# A nanobody against a LuxR family regulator, one mutation at a time

The surface we want to cover belongs to a LuxR family transcriptional regulator from Chitinophagaceae. It consists of two helical stretches and their adjoining loops, with exposed hydrophobic side chains bordered by charged and polar ones. Our binder is a nanobody. Every structure and outcome here is a computer prediction, with no experimental confirmation.

The target: MQTTATNRIETSLSSLSPREVEILYWIAEGKGSKEIAATLHLSVHTVQKHTKNIYRKLDVHNKIEALNKTKWLIASLYRNRN

The starting nanobody: QVKLQESGGGLVQPGGSLRLSCASSVPGFSRLVLGWYRQAPGKQRELVAGIDSDGSTKYADSVKGRFTISRDDAKNTVFLQMNSLTTEDTAVYYCNAYSLIDDRVSVYWGQGTQVTVSS

Here is the predicted structure of the unmutated complex.
Amino acid sequence: MQTTATNRIETSLSSLSPREVEILYWIAEGKGSKEIAATLHLSVHTVQKHTKNIYRKLDVHNKIEALNKTKWLIASLYRNRN
Amino acid sequence: QVKLQESGGGLVQPGGSLRLSCASSVPGFSRLVLGWYRQAPGKQRELVAGIDSDGSTKYADSVKGRFTISRDDAKNTVFLQMNSLTTEDTAVYYCNAYSLIDDRVSVYWGQGTQVTVSS
């Protein structure tokens, strides 16, 4: 119902689910939707839906913008994997 | 069962300081990506500061130079030193941790601690 300028312009890493962070991590590793689906045991449709949700939550329009906004977190996860 | 527990919040005057602590029982603390987030009434939760296992840090622009995140891996604790506080810093502050184990991400949140900056 209510849409305020604060709600519309705010984006936050905290709004991403663990599954969405996983998908973003594999996007940063260069995987396409089909590869990510195989890796996470999801359908391609589900991966694409999560990707659209990631872009919406981060208020971005494409992969490059999403990776730029999450660069520090994703790089930190890569260095601390396992 | 609570995996992250914040403490150190309270009421402080503008210009004052507080130190927040977050004790963790999450296994593998030294490999966690740790952070502090805050949420003011009517606003979305925002990142304040983050620190990874290599000591790499990230700060929100609004707190740079005033806040310092640190970690003590021997005590499984992450800290946020908050100096030169203003009323704009009033919020619930949450401790957060991310892990990536066997290609799976886990996310942990504390219950939060209130910080109120008021004269």

Numbering is sequential along each chain, without any antibody scheme. At the start, the binder's CDR1 and CDR2 face the target from W72 onward. CDR3 reaches across target P18, V21, E22 and L77, and the framework rests against target S14. We compare each variant with the template, the best design so far.

## D54G

We begin in CDR2, where D54 forms a salt bridge with target R79. With D54G applied, binding is predicted to be maintained. Glycine scarcely reaches R79, while binder R31 gains hydrogen bonds to target N80. The bridge seems dispensable, and we keep the starting template.

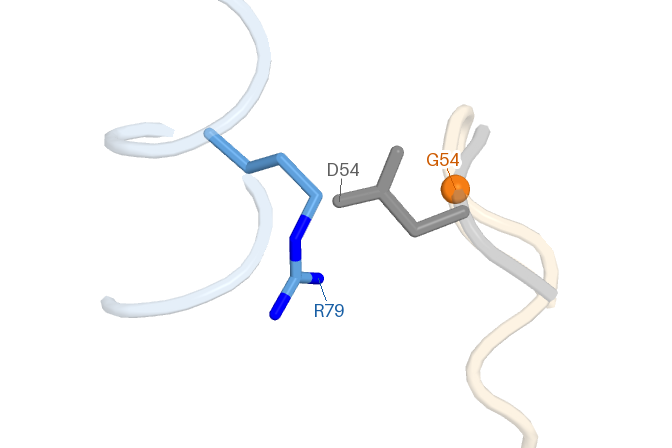
D54G near target R79, with the old side chain in gray, the new one in orange and the target in blue. Here and below, any dashes link polar atoms that lie close in one sampled model; the text counts only contacts that most of the models share.

## D54N

Now the same aspartate, bridged to target R79, becomes its neutral amide. Variant D54N shows a predicted gain in affinity and becomes the template. Asparagine only grazes R79, but binder Y98, L100 and D103 pick up target L77, Y78 and R81, respectively. The benefit may come from this resettling of CDR3.

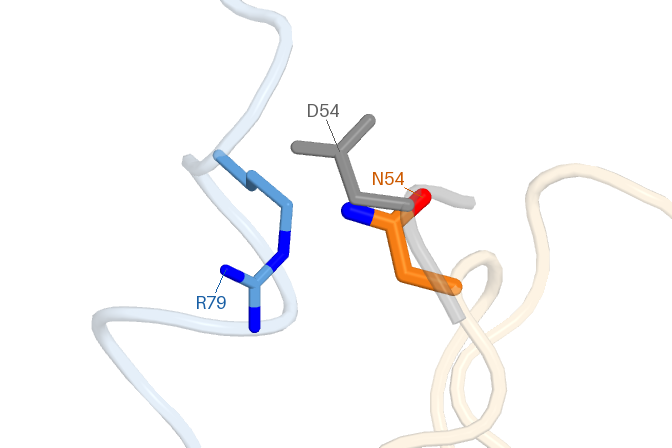
D54N beside target R79.

## V105H

V105 in CDR3 lies against target P18, V21, E22 and L77, and its backbone hydrogen-bonds to E22. What V105H does to predicted binding is weaken it sharply. No reliable pose emerges, so we can only infer that a polar ring is a poor match for this small, largely hydrophobic site.

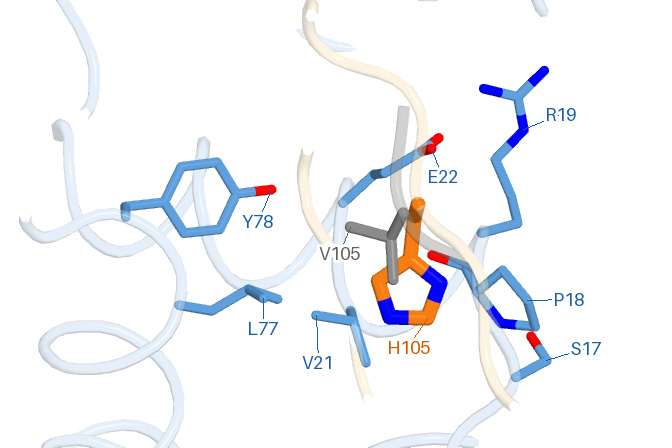
V105H overlaid on the template's pose, among target P18, V21, E22 and L77.

## S99R

S99, also in CDR3, just brushes target L77. Introducing S99R lowers the predicted affinity. Arginine makes only glancing contact with target L77, N80 and N82, and the three CDR3 contacts that arrived with D54N disappear. The long side chain probably disturbs the loop while offering little itself.

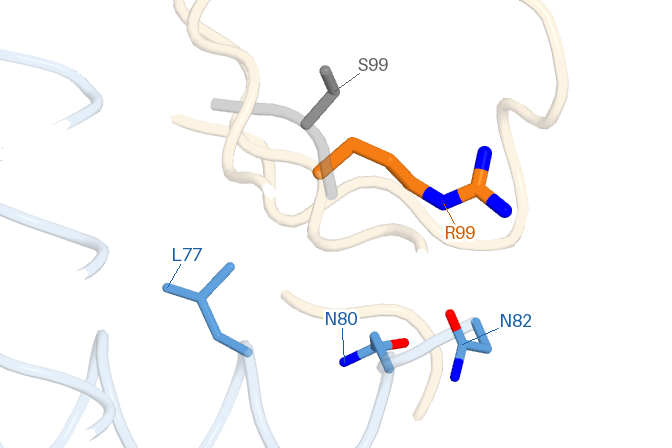
S99R with target L77, N80 and N82.

## V105I

Back to V105, nestled among target P18, V21, E22 and L77. Upon V105I, the complex is expected to form less readily. Isoleucine keeps V21 and E22 but loses P18 and L77. Even one extra carbon costs contacts, which suggests that size matters here as well as hydrophobicity.

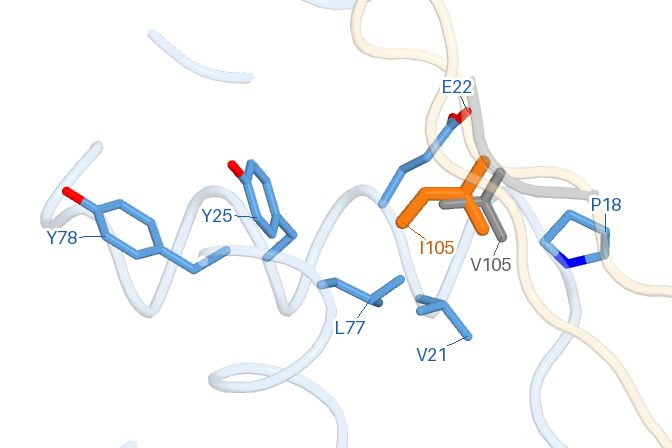
V105I among target P18, V21, E22 and L77.

## S56Y

S56 in CDR2 hydrogen-bonds to target W72. With S56Y applied, modelled binding is reduced. Tyrosine gives up that bond and leans on target R79, while binder D52 loses its hydrogen bond to target S76. The ring apparently upsets a polar arrangement that serine fits.

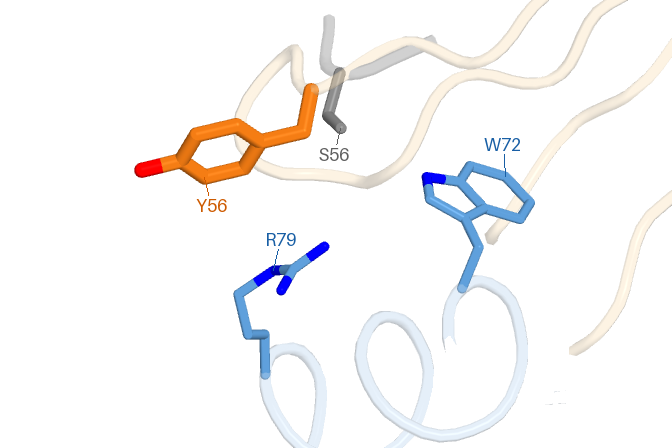
S56Y with target W72 and R79.

## K58R

Nearby, binder K58 lies against target W72. Variant K58R, keeping the positive charge, shows a predicted loss in affinity. Arginine still touches W72, and binder S53 even gains a hydrogen bond to target N80. The contacts don't explain this one.

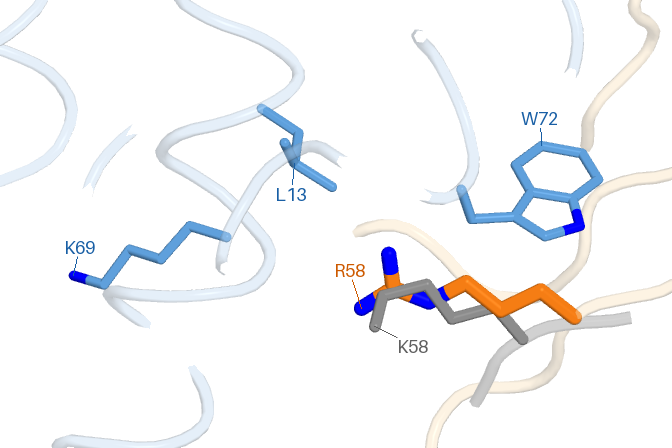
K58R with target L13, K69 and W72.

## R104Y

R104 in CDR3 forms a salt bridge with target E22, but sits close to the like charge of target R19. What R104Y does to computed binding is weaken it. Tyrosine settles on target P18, the pose shifts, and binder Y37 and R45 lose their packing on target S14. The bridge is probably worth more than relief from the repulsion.

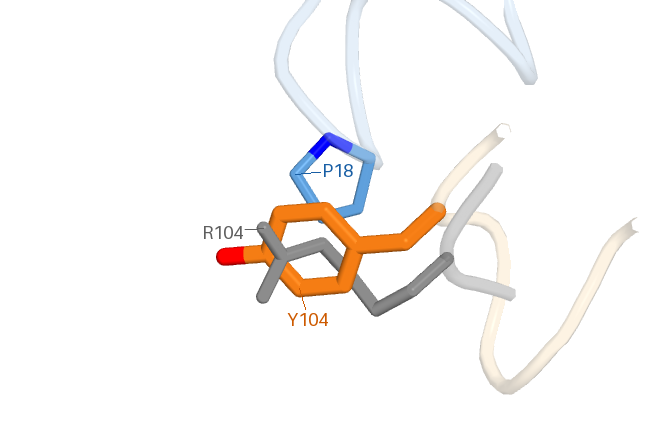
R104Y near target P18, with the earlier binder overlaid on the new pose.

## L100S

Binder L100 rests on target L77 and Y78. Introducing L100S greatly lowers the predicted affinity. Serine retains only L77, the binder shifts, and its V105 loses contact with L77. Leucine's hydrophobic bulk likely holds CDR3 in place.

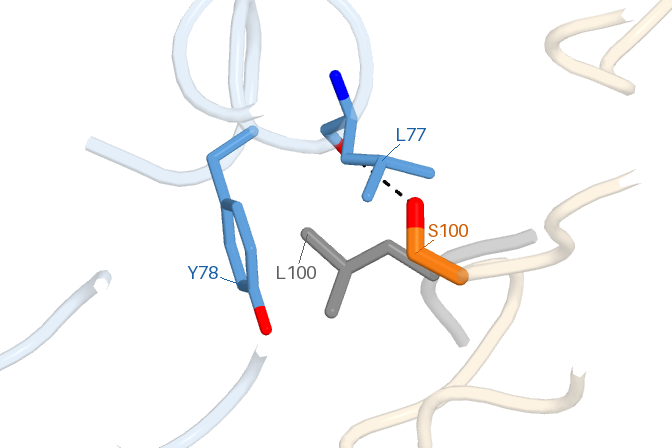
L100S with target L77 and Y78.

## V33T

In CDR1, V33 touches target W72, S76 and L77. Upon V33T, the complex is predicted to form less readily. Threonine adds hydrogen bonds to target S76 and N80 but lets go of L77, and binder D52 loses its bond to S76. New hydrogen bonds evidently need not repay lost hydrophobic packing.

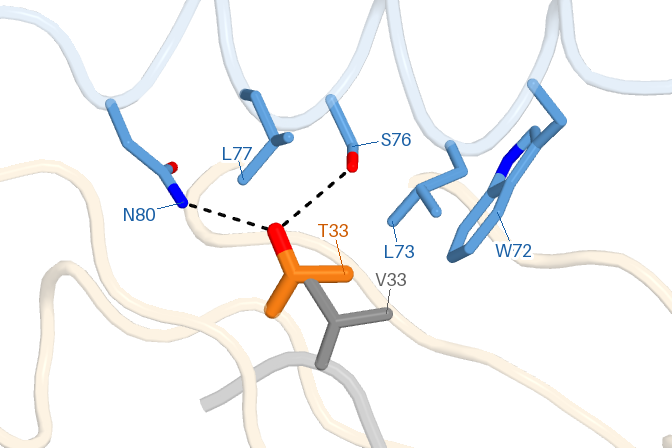
V33T with target W72, S76, L77 and N80.

## K58S

We return to binder K58, on target W72. With K58S applied, predicted binding is greatly reduced. Serine still touches W72, but binder V33 and Y98 lose target L77, and L100 loses target Y78. Since arginine also falls short, lysine's particular length and shape may help seat the binder.

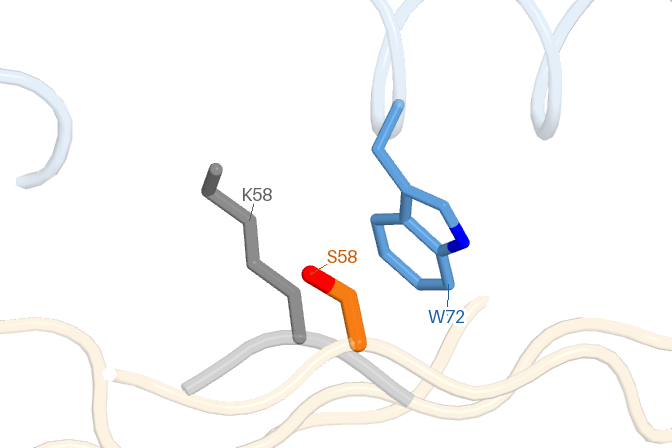
K58S beside target W72.

## G50L

G50 in CDR2 hardly contacts target W72. Variant G50L shows a computed loss in affinity. Leucine does reach W72, yet the same contacts with target L77 and Y78 vanish as with K58S. Filling this space may push the binder off its neighboring contacts.

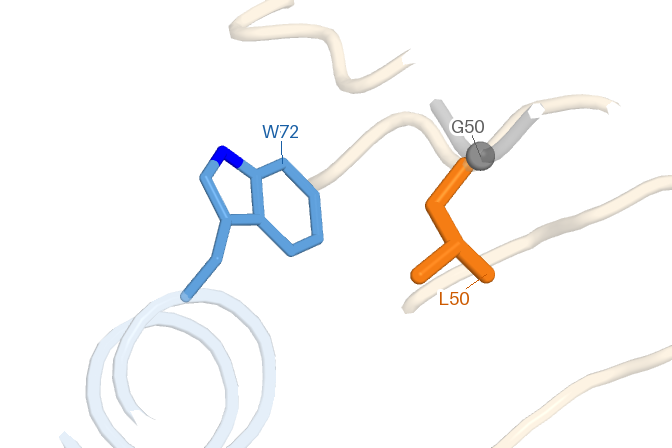
G50L beside target W72.

## V107Q

Late in CDR3, V107 sits against target P18. What V107Q does to predicted binding is strengthen it, so it joins D54N in the template. Glutamine keeps P18 and hydrogen-bonds to the backbone of target L16. The framework trades packing on target S14 for S15, and binder L47 pairs backbone to backbone with target L13. The longer, polar side chain plausibly helps secure this loop.

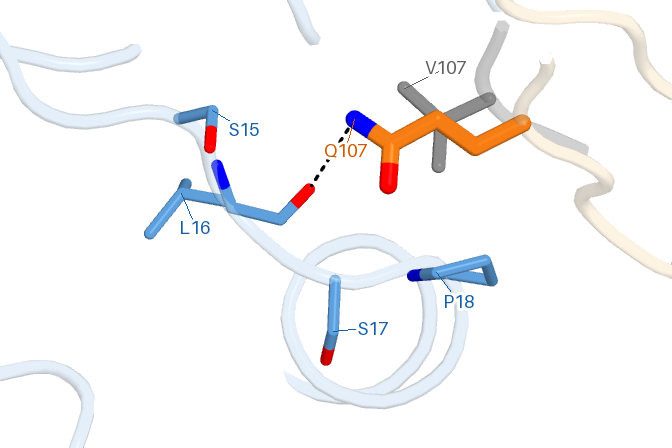
V107Q with target S15, L16, S17 and P18.

## Y98I

In this template, binder Y98 contacts target V21, L73 and L77 and hydrogen-bonds to the backbone of target L16. Introducing Y98I steeply lowers the expected affinity. Isoleucine barely reaches L73 and L77, the pose moves, and binder L47 parts from target L13. Tyrosine probably suits this spot because it spans both the hydrophobic patch and the loop.

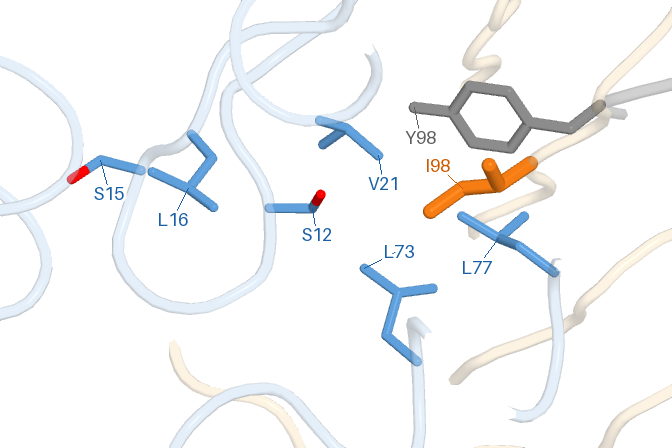
Y98I with target L16, V21, L73 and L77.

## D52E

D52 in CDR2 lies against target W72 and S76, hydrogen-bonds to S76 and forms a salt bridge with target R79. Upon D52E, the complex is predicted to form far less readily, and no dependable pose is found. The charge is unchanged, so the extra length likely misplaces the carboxylate.

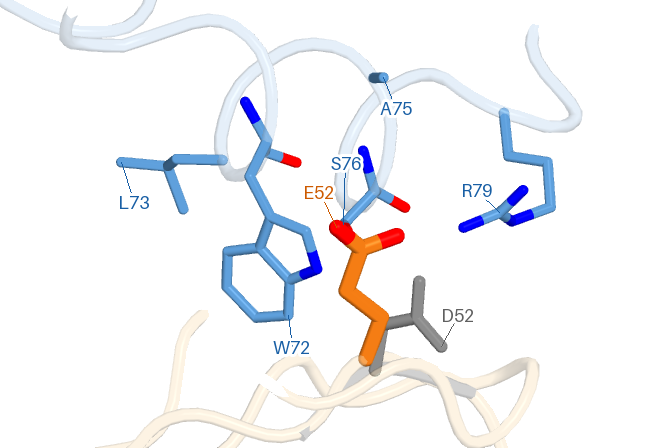
D52E overlaid on the template's pose, near target W72, S76 and R79.

## L100D

Here binder L100, still on target L77 and Y78, becomes an acid. With L100D applied, modelled binding is drastically reduced. There is no trustworthy pose to inspect, but burying a charge against those side chains should be costly. As with serine, the likely problem includes losing a hydrophobic anchor.

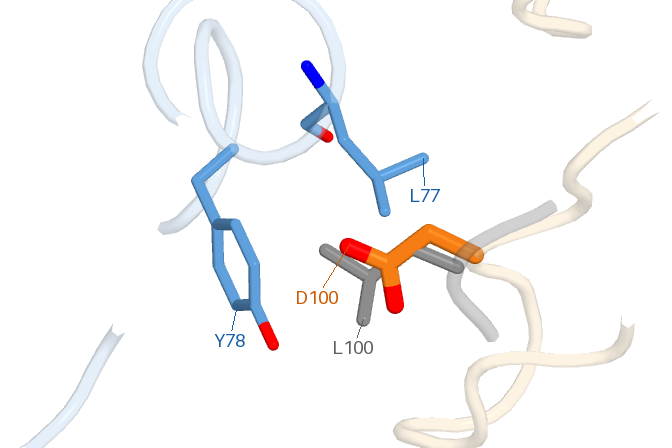
L100D overlaid on the template's pose, beside target L77 and Y78.

## The resulting design

The best design is D54N+V107Q. It is predicted to bind far better than the start, with a confidently modelled interface.

Its sequence: QVKLQESGGGLVQPGGSLRLSCASSVPGFSRLVLGWYRQAPGKQRELVAGIDSNGSTKYADSVKGRFTISRDDAKNTVFLQMNSLTTEDTAVYYCNAYSLIDDRVSQYWGQGTQVTVSS

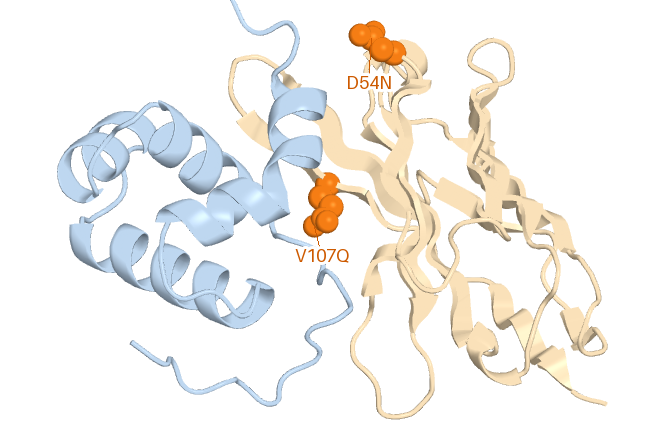
The whole final complex, with the target in pale blue, the binder in pale orange and the mutated side chains as orange spheres.

## What this target wants

The predictions favor close hydrophobic packing around target L77. On the binder, that means valine at 33 and 105, leucine at 100, and tyrosine at 98, whose hydroxyl can reach the target's loop. Several weaker variants lose contact with target L77 and Y78 even when the mutation lies elsewhere, so watch that patch.

Around it, they favor polar side chains of the proper reach: binder D52 for target S76 and R79, S56 and K58 for target W72, R104 for target E22, and Q107 for the backbone of target L16. At binder position 54, neutral asparagine does better than the acid.

They disfavor polar replacements in the hydrophobic center and added bulk at binder positions 50, 56 and 99. And they give us reason to check even conservative swaps, since V105I, K58R and D52E all lower the predicted affinity.